Student: An aspartate stands out on a helix of our target, the protein export chaperone SecB from Rhodobacterales, with an arginine beside it and a strand nearby. We start with a nanobody aimed at that site, numbering each chain sequentially.

Target: MQPDIQVAVSLDARKRPADHQYEVINKFKVTSKNKVNGDTLFLMELEYGGIFHVEGVADEQMHPFLLIECPRLLFPFIRRIISDVTRDGGFPPLNVDTVDFLALYRQELARRAAETQPAQVS

Starting nanobody: QVQLQESGGGLVQPGGSLRLSCAASGSISGLAQVGWYRQVPGKERELVATISRQGAALFADSARGRFTISRGNAKNTVYLQMNNLKPEDTAVYYCWSKDLYNRDEETWGQGTQVTVSS

Modelled complex:
């Protein structure tokens, strides 16, 4: 059996009350399907966050820092968790491929630009 | 060695809801995963849902969108909320755990019957 693995990733960041502290959250949804008949073998949901102390980053660079670099730093821990959880659940350990966090960030920027355009009513 | 005790099973009509509870005799911080499997007589036990120490939730497709799993903040209890129950969900539900340090060590509860019948 050769599973088809689909991974959906979403990212969020928020400023915390303490000075220079930010929380960055990675949300992973993993679906494993049997390639032959399309049946879902399992679904996994994981929300993993980290608290970062950030100083010396210009205001205009803060958003890409929090949504590219910080998620990249968290990813090795997420990979380990996914591998352990699938193995413990009786499946072959799943090693998620490296995520292109820059590409994800660019997609988020495009989404935000589309949302900020005013709707035109004629 | 942890002991697991299930509660919350019973008879429910199709479309109804049940909440299963699994109380552990020791700290669940020593468990890598805890969750639920189910068994229909004559068939193998099958995954329903598990949750890891880190909060990673693993589901069978049959539970998709209908069941949620959570850990109680009071500690040592795991909940399975089952909504929109179907006759196919009729089974004995077993709480299950995997030890954090001895990864081959699994513990099972005694099971609780869930019957979904019109």
């Amino acid at each position: 059996m050769q599973p088809d693995i689909q991974v959906a990733v979403s990212l969020d960041a928020r400023k915390r009350p303490a000075d220079h502290q930010y929380e960055v959250i990675n949300k992973f949804k993993v679906t494993s399907k049997n390639k032959v008949n399309g049946d879902t073998l399992f679904l996994m949901e994981l929300e993993y966050g980290g608290i970062f102390h950030v100083e010396g980053v210009a205001d205009e660079q803060m958003h890409p820092f929090l949504l590219i670099e910080c998620p990249r730093l968290l990813f090795p821990f997420i990979r380990r968790i996914i591998s352990d959880v699938t193995r413990d659940g009786g499946f072959p350990p799943l090693n998620v491929d490296t995520v292109d966090f820059l590409a994800l960030y660019r997609q988020e920027l495009a989404r935000r630009a589309a949302e900020t355009q005013p709707a035109q009513v004629s | 060695q942890v002991q697991l005790q299930e509660s919350g099973g019973g008879l429910v009509q199709p479309g109804g809801s049940l909440r299963l509870s699994c109380a552990a005799s020791g700290s669940i911080s020593g468990l890598a995963q805890v969750g639920w499997y189910r068994q229909v007589p004559g068939k193998e036990r099958e995954l329903v849902a598990t949750i890891s120490r880190q909060g990673a939730a693993l589901f069978a497709d049959s539970a998709r969108g209908r069941f949620t799993i959570s850990r109680g903040n009071a500690k040592n209890t795991v909940y399975l909320q089952m909504n929109n129950l179907k006759p196919e969900d009729t089974a004995v539900y077993y709480c299950w755990s995997k030890d954090l340090y001895n990864r081959d060590e699994e513990t099972w509860g005694q099971g609780t019957q869930v019957t979904v019948s019109s």

Tutor: All structures and binding effects here are computed, not measured in a laboratory. The site includes helical Ile81, Val85, Arg87 and Asp88, the strand from Phe42 to Leu46, and Phe91 in a loop. Every mutation is in the nanobody, and each mutant is compared with the current lead, initially the starting design.

Student: What happens with p.Leu58Gly and p.Phe59Ile?

Tutor: Predicted binding is much weaker, with no reliable pose. In CDR2, Leu58 rests against target Phe42, Met44, Val85 and Phe91, while Phe59 forms a backbone hydrogen bond with target Leu43. Glycine probably leaves that hydrophobic patch unfilled.

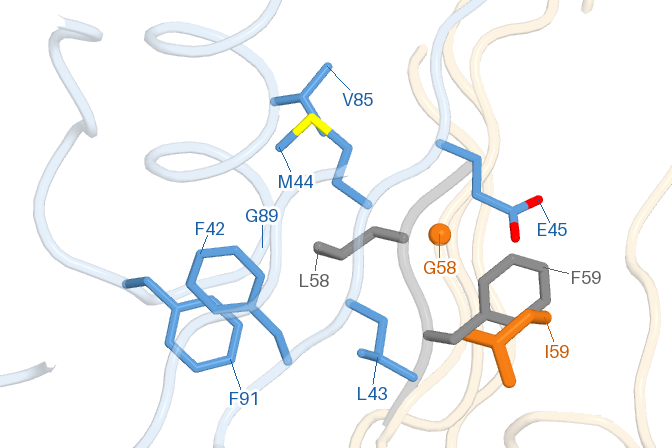
Mutations p.Leu58Gly and p.Phe59Ile overlaid on the lead's pose near Phe42, Met44 and Phe91, with old side chains gray, new ones orange and target residues blue. Dashes in these pictures mark polar contacts in a single prediction; the text counts only contacts that most of the models share.

Student: And p.Ser52Thr with p.Arg103Asn?

Tutor: This mutant underperforms badly in silico and cannot be placed confidently. CDR2's Ser52 grazes target Val85, and CDR3's Arg103 lies near target Arg87. Removing a like charge might seem helpful, so these contacts don't explain the result.

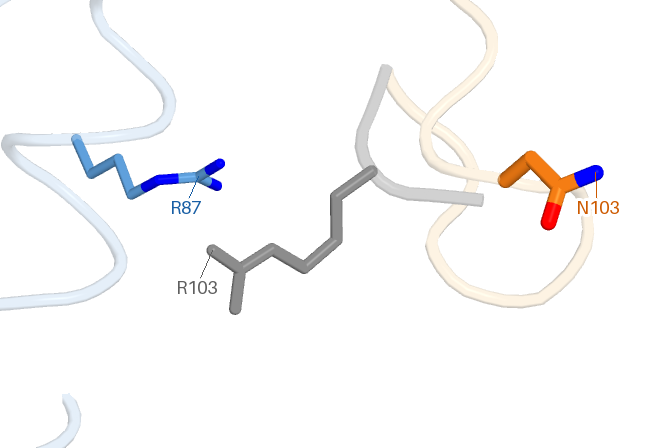
Overlay of p.Arg103Asn near target Arg87.

Student: How about p.Trp96His and p.Arg103Trp?

Tutor: It is a far poorer predicted binder, without a dependable pose. CDR3's Trp96 lies against target Asp88. Shrinking that ring could cost contact, and replacing Arg103 removes positive charge near the same acid.

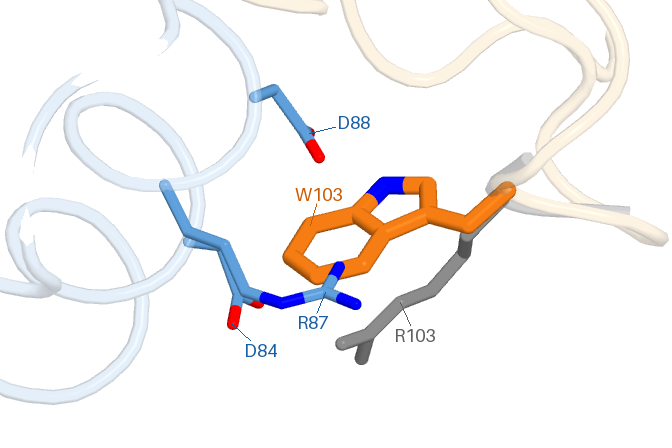
Overlay of p.Arg103Trp near target Asp84, Arg87 and Asp88.

Student: What about p.Ser29Tyr with p.Asp104Arg?

Tutor: The pair outperforms in silico and becomes the current lead. Neither position, in CDR1 and CDR3 respectively, touches the target consistently before or after. Trading acid for base may suit the site's acidic residues, but no direct contact explains the gain.

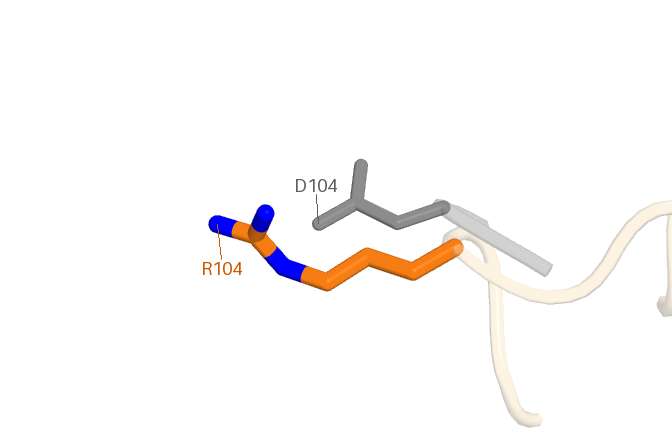
The p.Asp104Arg site, with no target residue near enough to draw.

Student: Then p.Ala56Gly and p.Leu58Ile?

Tutor: They are predicted to diminish binding sharply, leaving the pose uncertain. CDR2's Ala56 touches target Leu46 and loses its methyl group. Isoleucine branches closer to the backbone than leucine and may fit the hydrophobic patch less well.

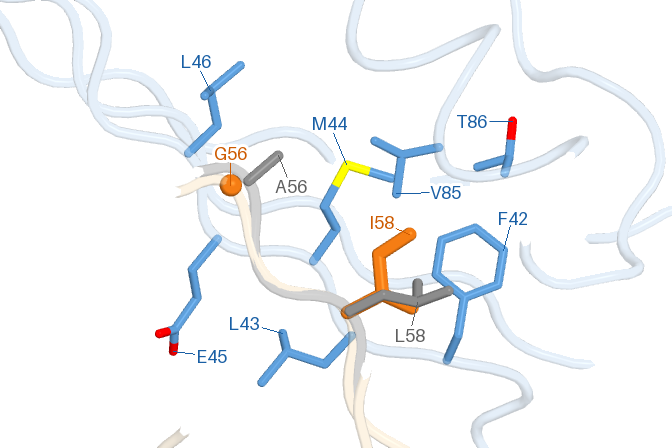
Overlay of p.Ala56Gly and p.Leu58Ile near target Phe42, Met44 and Leu46.

Student: What do p.Gln33Asn, p.Phe59Trp and p.Lys98His do?

Tutor: Predicted binding is far weaker, and no clear pose emerges. In the lead, CDR1's Gln33 contacts target Val85 and hydrogen-bonds to Asp88, which CDR3's Lys98 also touches. Shorter asparagine and mostly neutral histidine may serve that acid poorly, while tryptophan adds bulk beside the target strand.

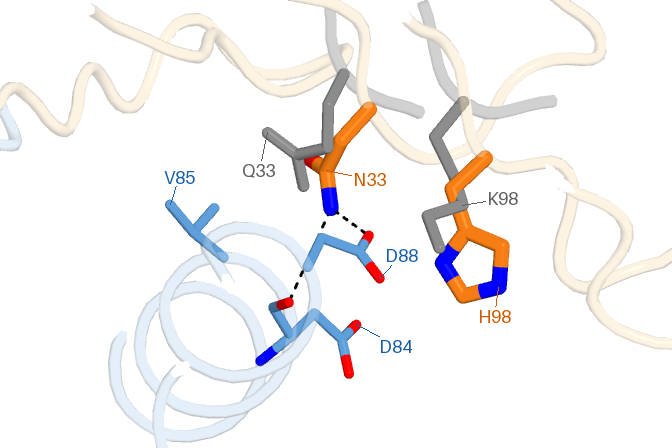
Mutations p.Gln33Asn and p.Lys98His with target Asp84, Val85 and Asp88.

Student: And p.Ser52Gly with p.Leu58Ile?

Tutor: This is a much poorer predicted binder, with no trustworthy placement. Ser52 only brushes target Ile81 and Val85, so suspicion falls on losing Leu58's broader contacts, although glycine could also loosen CDR2.

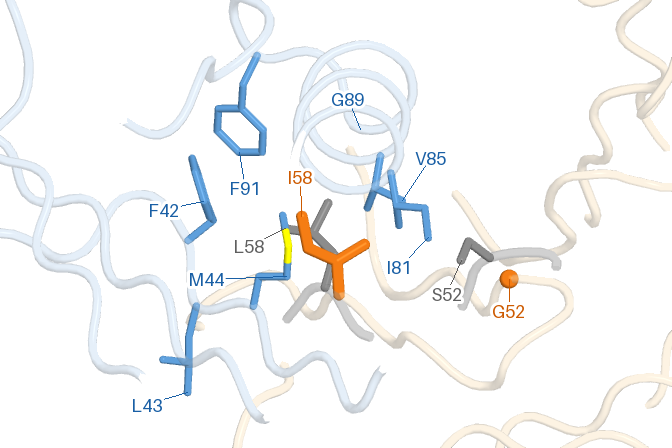
Mutations p.Ser52Gly and p.Leu58Ile with target Phe42, Met44, Ile81 and Val85.

Student: How does p.Ala57Asp fare with p.Leu58Ile?

Tutor: It underperforms heavily in silico, its pose unresolved. CDR2's Ala57 pairs its backbone with target Glu45, so aspartate would put acid beside acid. Isoleucine at 58 has now fared badly with different partners, suggesting that shape matters as well as hydrophobicity.

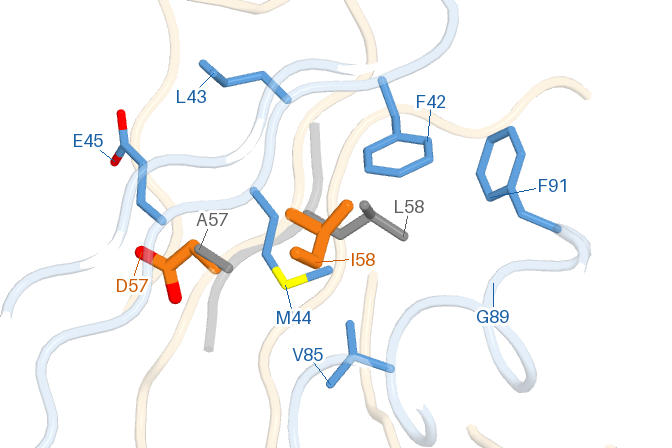
Overlay of p.Ala57Asp and p.Leu58Ile near target Phe42, Met44 and Glu45.

Student: What about p.Phe59Trp, p.Trp96Leu and p.Lys98Asp?

Tutor: Predicted binding is much weaker, with no settled pose. Trp96 only skims target Asp88 in this lead, but Lys98 sits against it, so reversing that charge plausibly causes repulsion. Tryptophan might also disturb position 59's backbone bond to target Leu43.

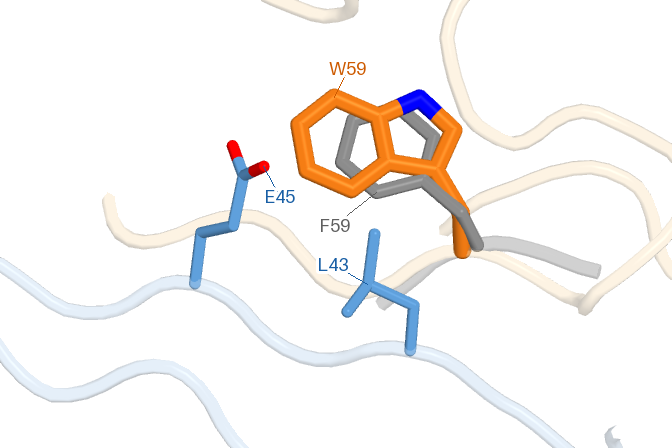
Overlay of p.Phe59Trp near target Leu43 and Glu45.

Student: And p.Ser52Gly, p.Leu58Asp and p.Phe59Leu?

Tutor: Together they are predicted to diminish binding greatly, and the placement is unreliable. Aspartate would bury a charge among target Phe42, Met44 and Phe91, which is usually costly. That could mask any effect at position 52, by the helix, or 59, by the strand.

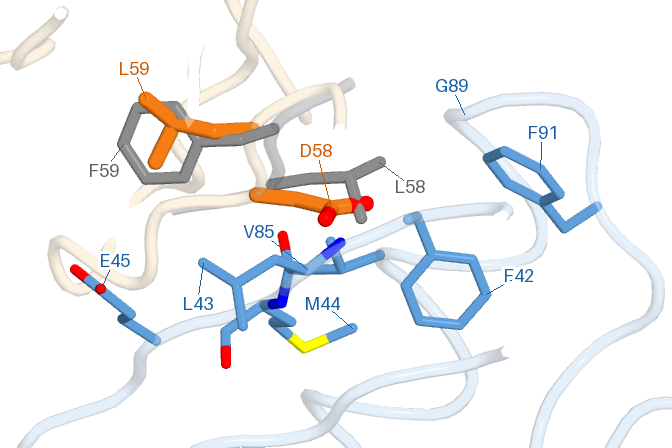
Overlay of p.Leu58Asp and p.Phe59Leu near target Phe42, Leu43, Met44 and Phe91.

Student: What comes of p.Gln33Val, p.Ser52Gln and p.Ala56Leu?

Tutor: The mutant is a far poorer predicted binder and lacks a credible pose. Valine cannot make Gln33's side-chain hydrogen bond to target Asp88. The larger residues at 52 and 56 may also crowd target Val85 and Leu46.

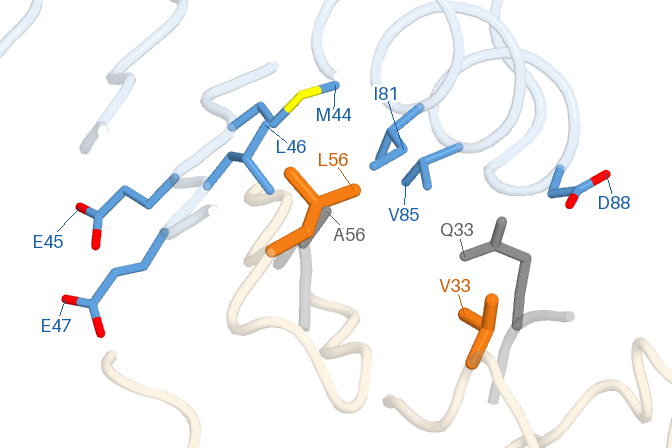
Mutations p.Gln33Val and p.Ala56Leu with target Leu46, Val85 and Asp88.

Student: How about p.Leu31Phe with p.Ala57Lys?

Tutor: Predicted binding is stronger, so this becomes the current lead. CDR1's position 31 makes no lasting contact either way. Lys57 keeps the backbone bond to target Glu45 and may complement its charge, though no salt bridge appears. Phe59 now touches that glutamate, and Gln33's hydrogen bond moves from target Asp88 to the backbone of Val85. That valine gains contact with the nanobody's Ala56 and loses it with Leu58. Neither mutation can take sole credit.

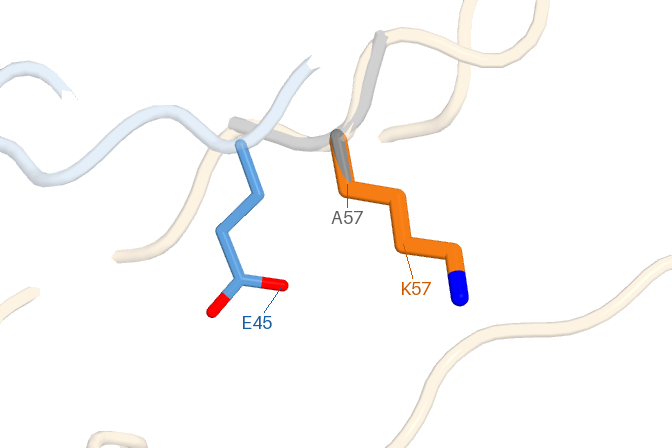
Mutation p.Ala57Lys with target Glu45.

Student: And p.Ser52Thr with p.Phe59Pro?

Tutor: This one underperforms severely in silico, with no convincing pose. Proline has no amide hydrogen, so it probably disrupts position 59's backbone pairing with target Leu43, and the ring touching Glu45 is gone. Threonine, near target Val85, may contribute too.

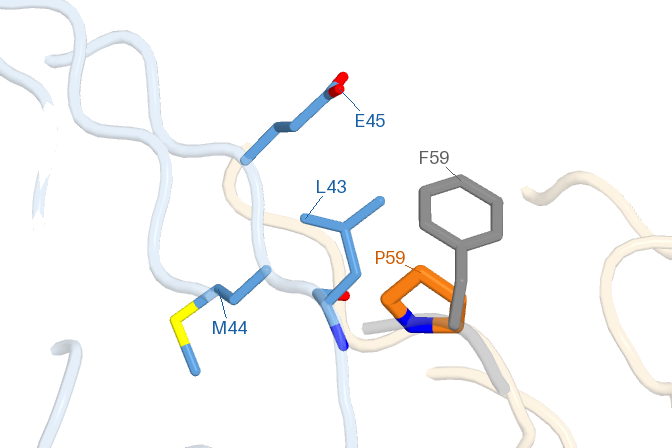
Mutation p.Phe59Pro with target Leu43, Met44 and Glu45.

Student: What do p.Gly30Arg, p.Tyr101Ala and p.Glu105Ile do?

Tutor: They are predicted to boost binding, and all carry forward into the current lead. None of these positions, 30 in CDR1 and the others in CDR3, contacts the target steadily before or after. Arg103 gains a salt bridge with target Asp88, while one that Arg104 makes in the outgoing lead disappears. Extra positive charge or a rearranged CDR3 might help, but the cause is unclear.

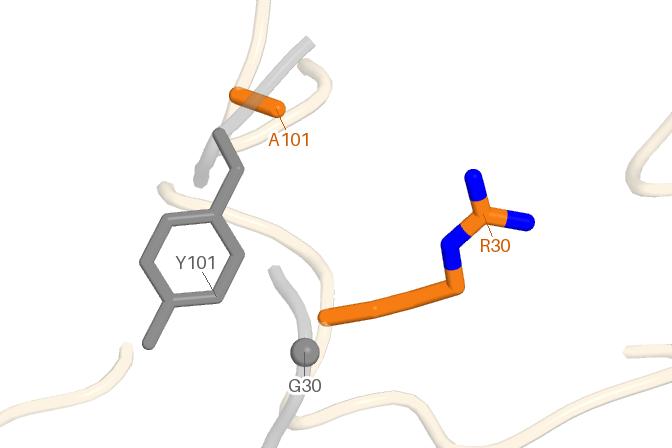
The p.Gly30Arg and p.Tyr101Ala sites, with no target residue within drawing range.

Student: Then p.Leu58Asp with p.Trp96Met?

Tutor: Predicted binding is far weaker, and the pose is doubtful. Trp96 has only a glancing contact with target Asp88, so the likelier cause is a carboxylate replacing leucine against target Phe42, Met44 and Phe91.

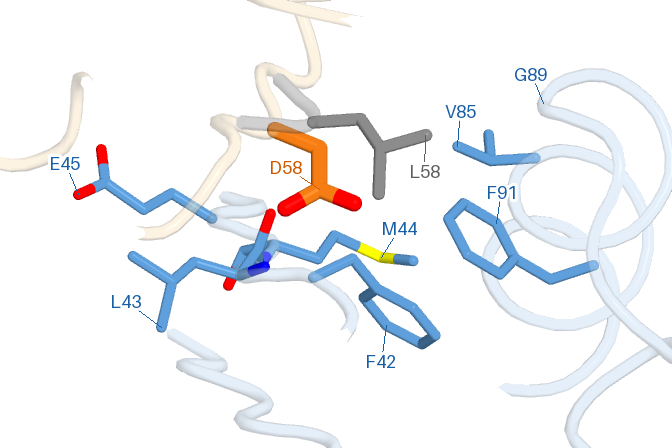
Overlay of p.Leu58Asp near target Phe42, Met44 and Phe91.

Student: What about p.Gln33Phe, p.Lys57Met and p.Leu58Val?

Tutor: It is a much poorer predicted binder that finds no firm placement. Phenylalanine lacks Gln33's amide for bonding to the target's Val85 backbone, methionine removes the charge near target Glu45, and valine may be too short for the hydrophobic patch. Any of these could matter.

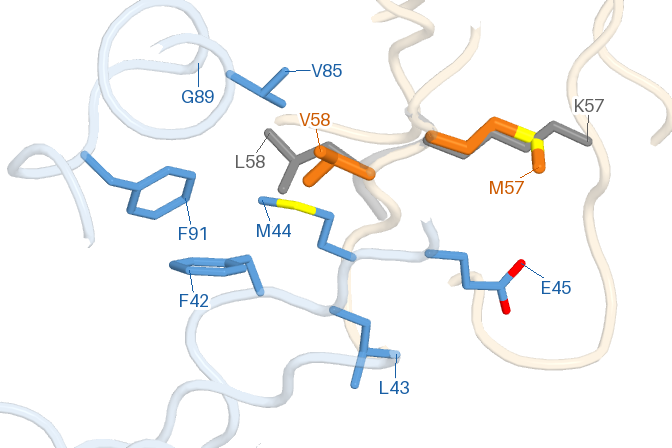
Overlay of p.Lys57Met and p.Leu58Val near target Phe42, Met44, Glu45 and Phe91.

Student: And p.Leu58Ser with p.Phe59Arg?

Tutor: The pair greatly underperforms in silico, without a reliable pose. Arginine might suit target Glu45, which Phe59 touches, but small, polar serine probably cannot replace leucine against the target's aromatic rings.

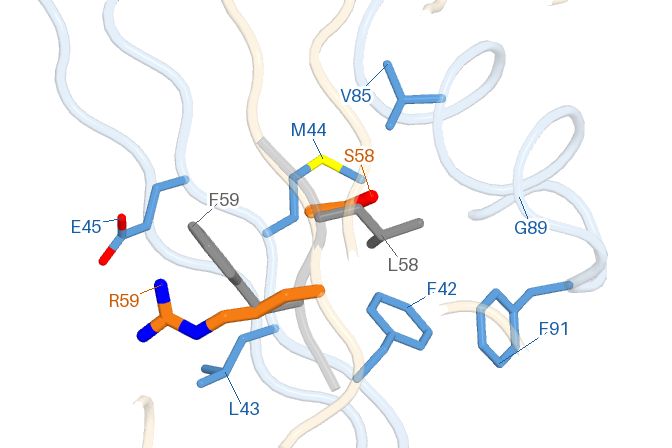
Mutations p.Leu58Ser and p.Phe59Arg with target Phe42, Glu45 and Phe91.

Student: How do p.Val34Ile, p.Gln54Glu and p.Lys57Thr fare?

Tutor: They are predicted to diminish binding sharply. CDR1's position 34 still has no regular contact, and CDR2's Glu54 touches target Ile81 as glutamine does. Thr57 keeps the backbone pairing with target Glu45 and even adds a hydrogen bond to its backbone. However, the pose shifts: Ala56 leaves target Val85, and Lys98 loses a hydrogen bond to the backbone of target Asp88. The more negative CDR2 may be responsible.

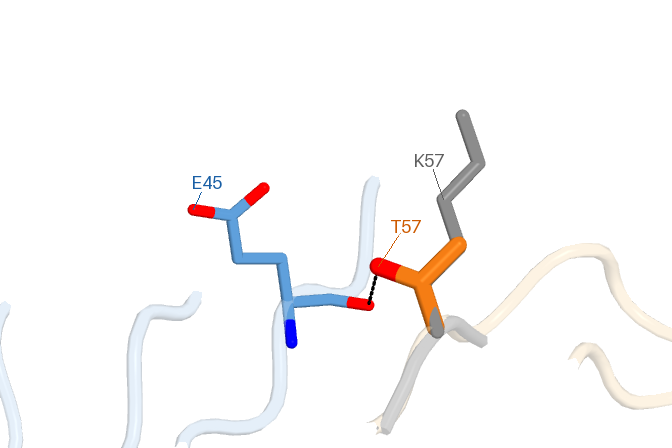
Mutation p.Lys57Thr with target Glu45.

Student: Which design is best overall?

Tutor: The one carrying p.Ser29Tyr, p.Gly30Arg, p.Leu31Phe, p.Ala57Lys, p.Tyr101Ala, p.Asp104Arg and p.Glu105Ile. It is a far better predicted binder than the start, with a confidently modelled interface.

Its sequence: QVQLQESGGGLVQPGGSLRLSCAASGSIYRFAQVGWYRQVPGKERELVATISRQGAKLFADSARGRFTISRGNAKNTVYLQMNNLKPEDTAVYYCWSKDLANRRIETWGQGTQVTVSS

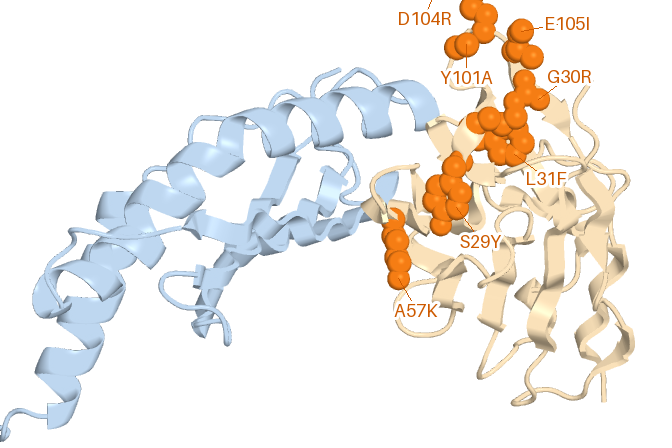
The final complex, with the target pale blue, the nanobody pale orange and the changed side chains as orange spheres.

Student: So what does this target want from a binder?

Tutor: The predictions favor a CDR2 paired along the target strand, with Lys57 opposite Glu45 and Phe59 opposite Leu43. Between them they favor Leu58, against target Phe42, Met44 and Phe91. Small residues seem to suit 52 and 56, with Ala56 touching target Leu46 and Val85. At the helix, they favor Gln33 bonding to the target's Val85 backbone, and basic Lys98 and Arg103 around target Asp88. Gln54 meets target Ile81, while framework Leu47, Asp61 and Arg64 meet target Phe91, Thr40 and Leu43, respectively.

They disfavor replacing Leu58, even with isoleucine, putting proline at 59, or placing acids at 57, 58 or 98. Every improvement adds net positive charge while keeping the core side chains. Since the mutations always come in groups, each position's preference remains an inference.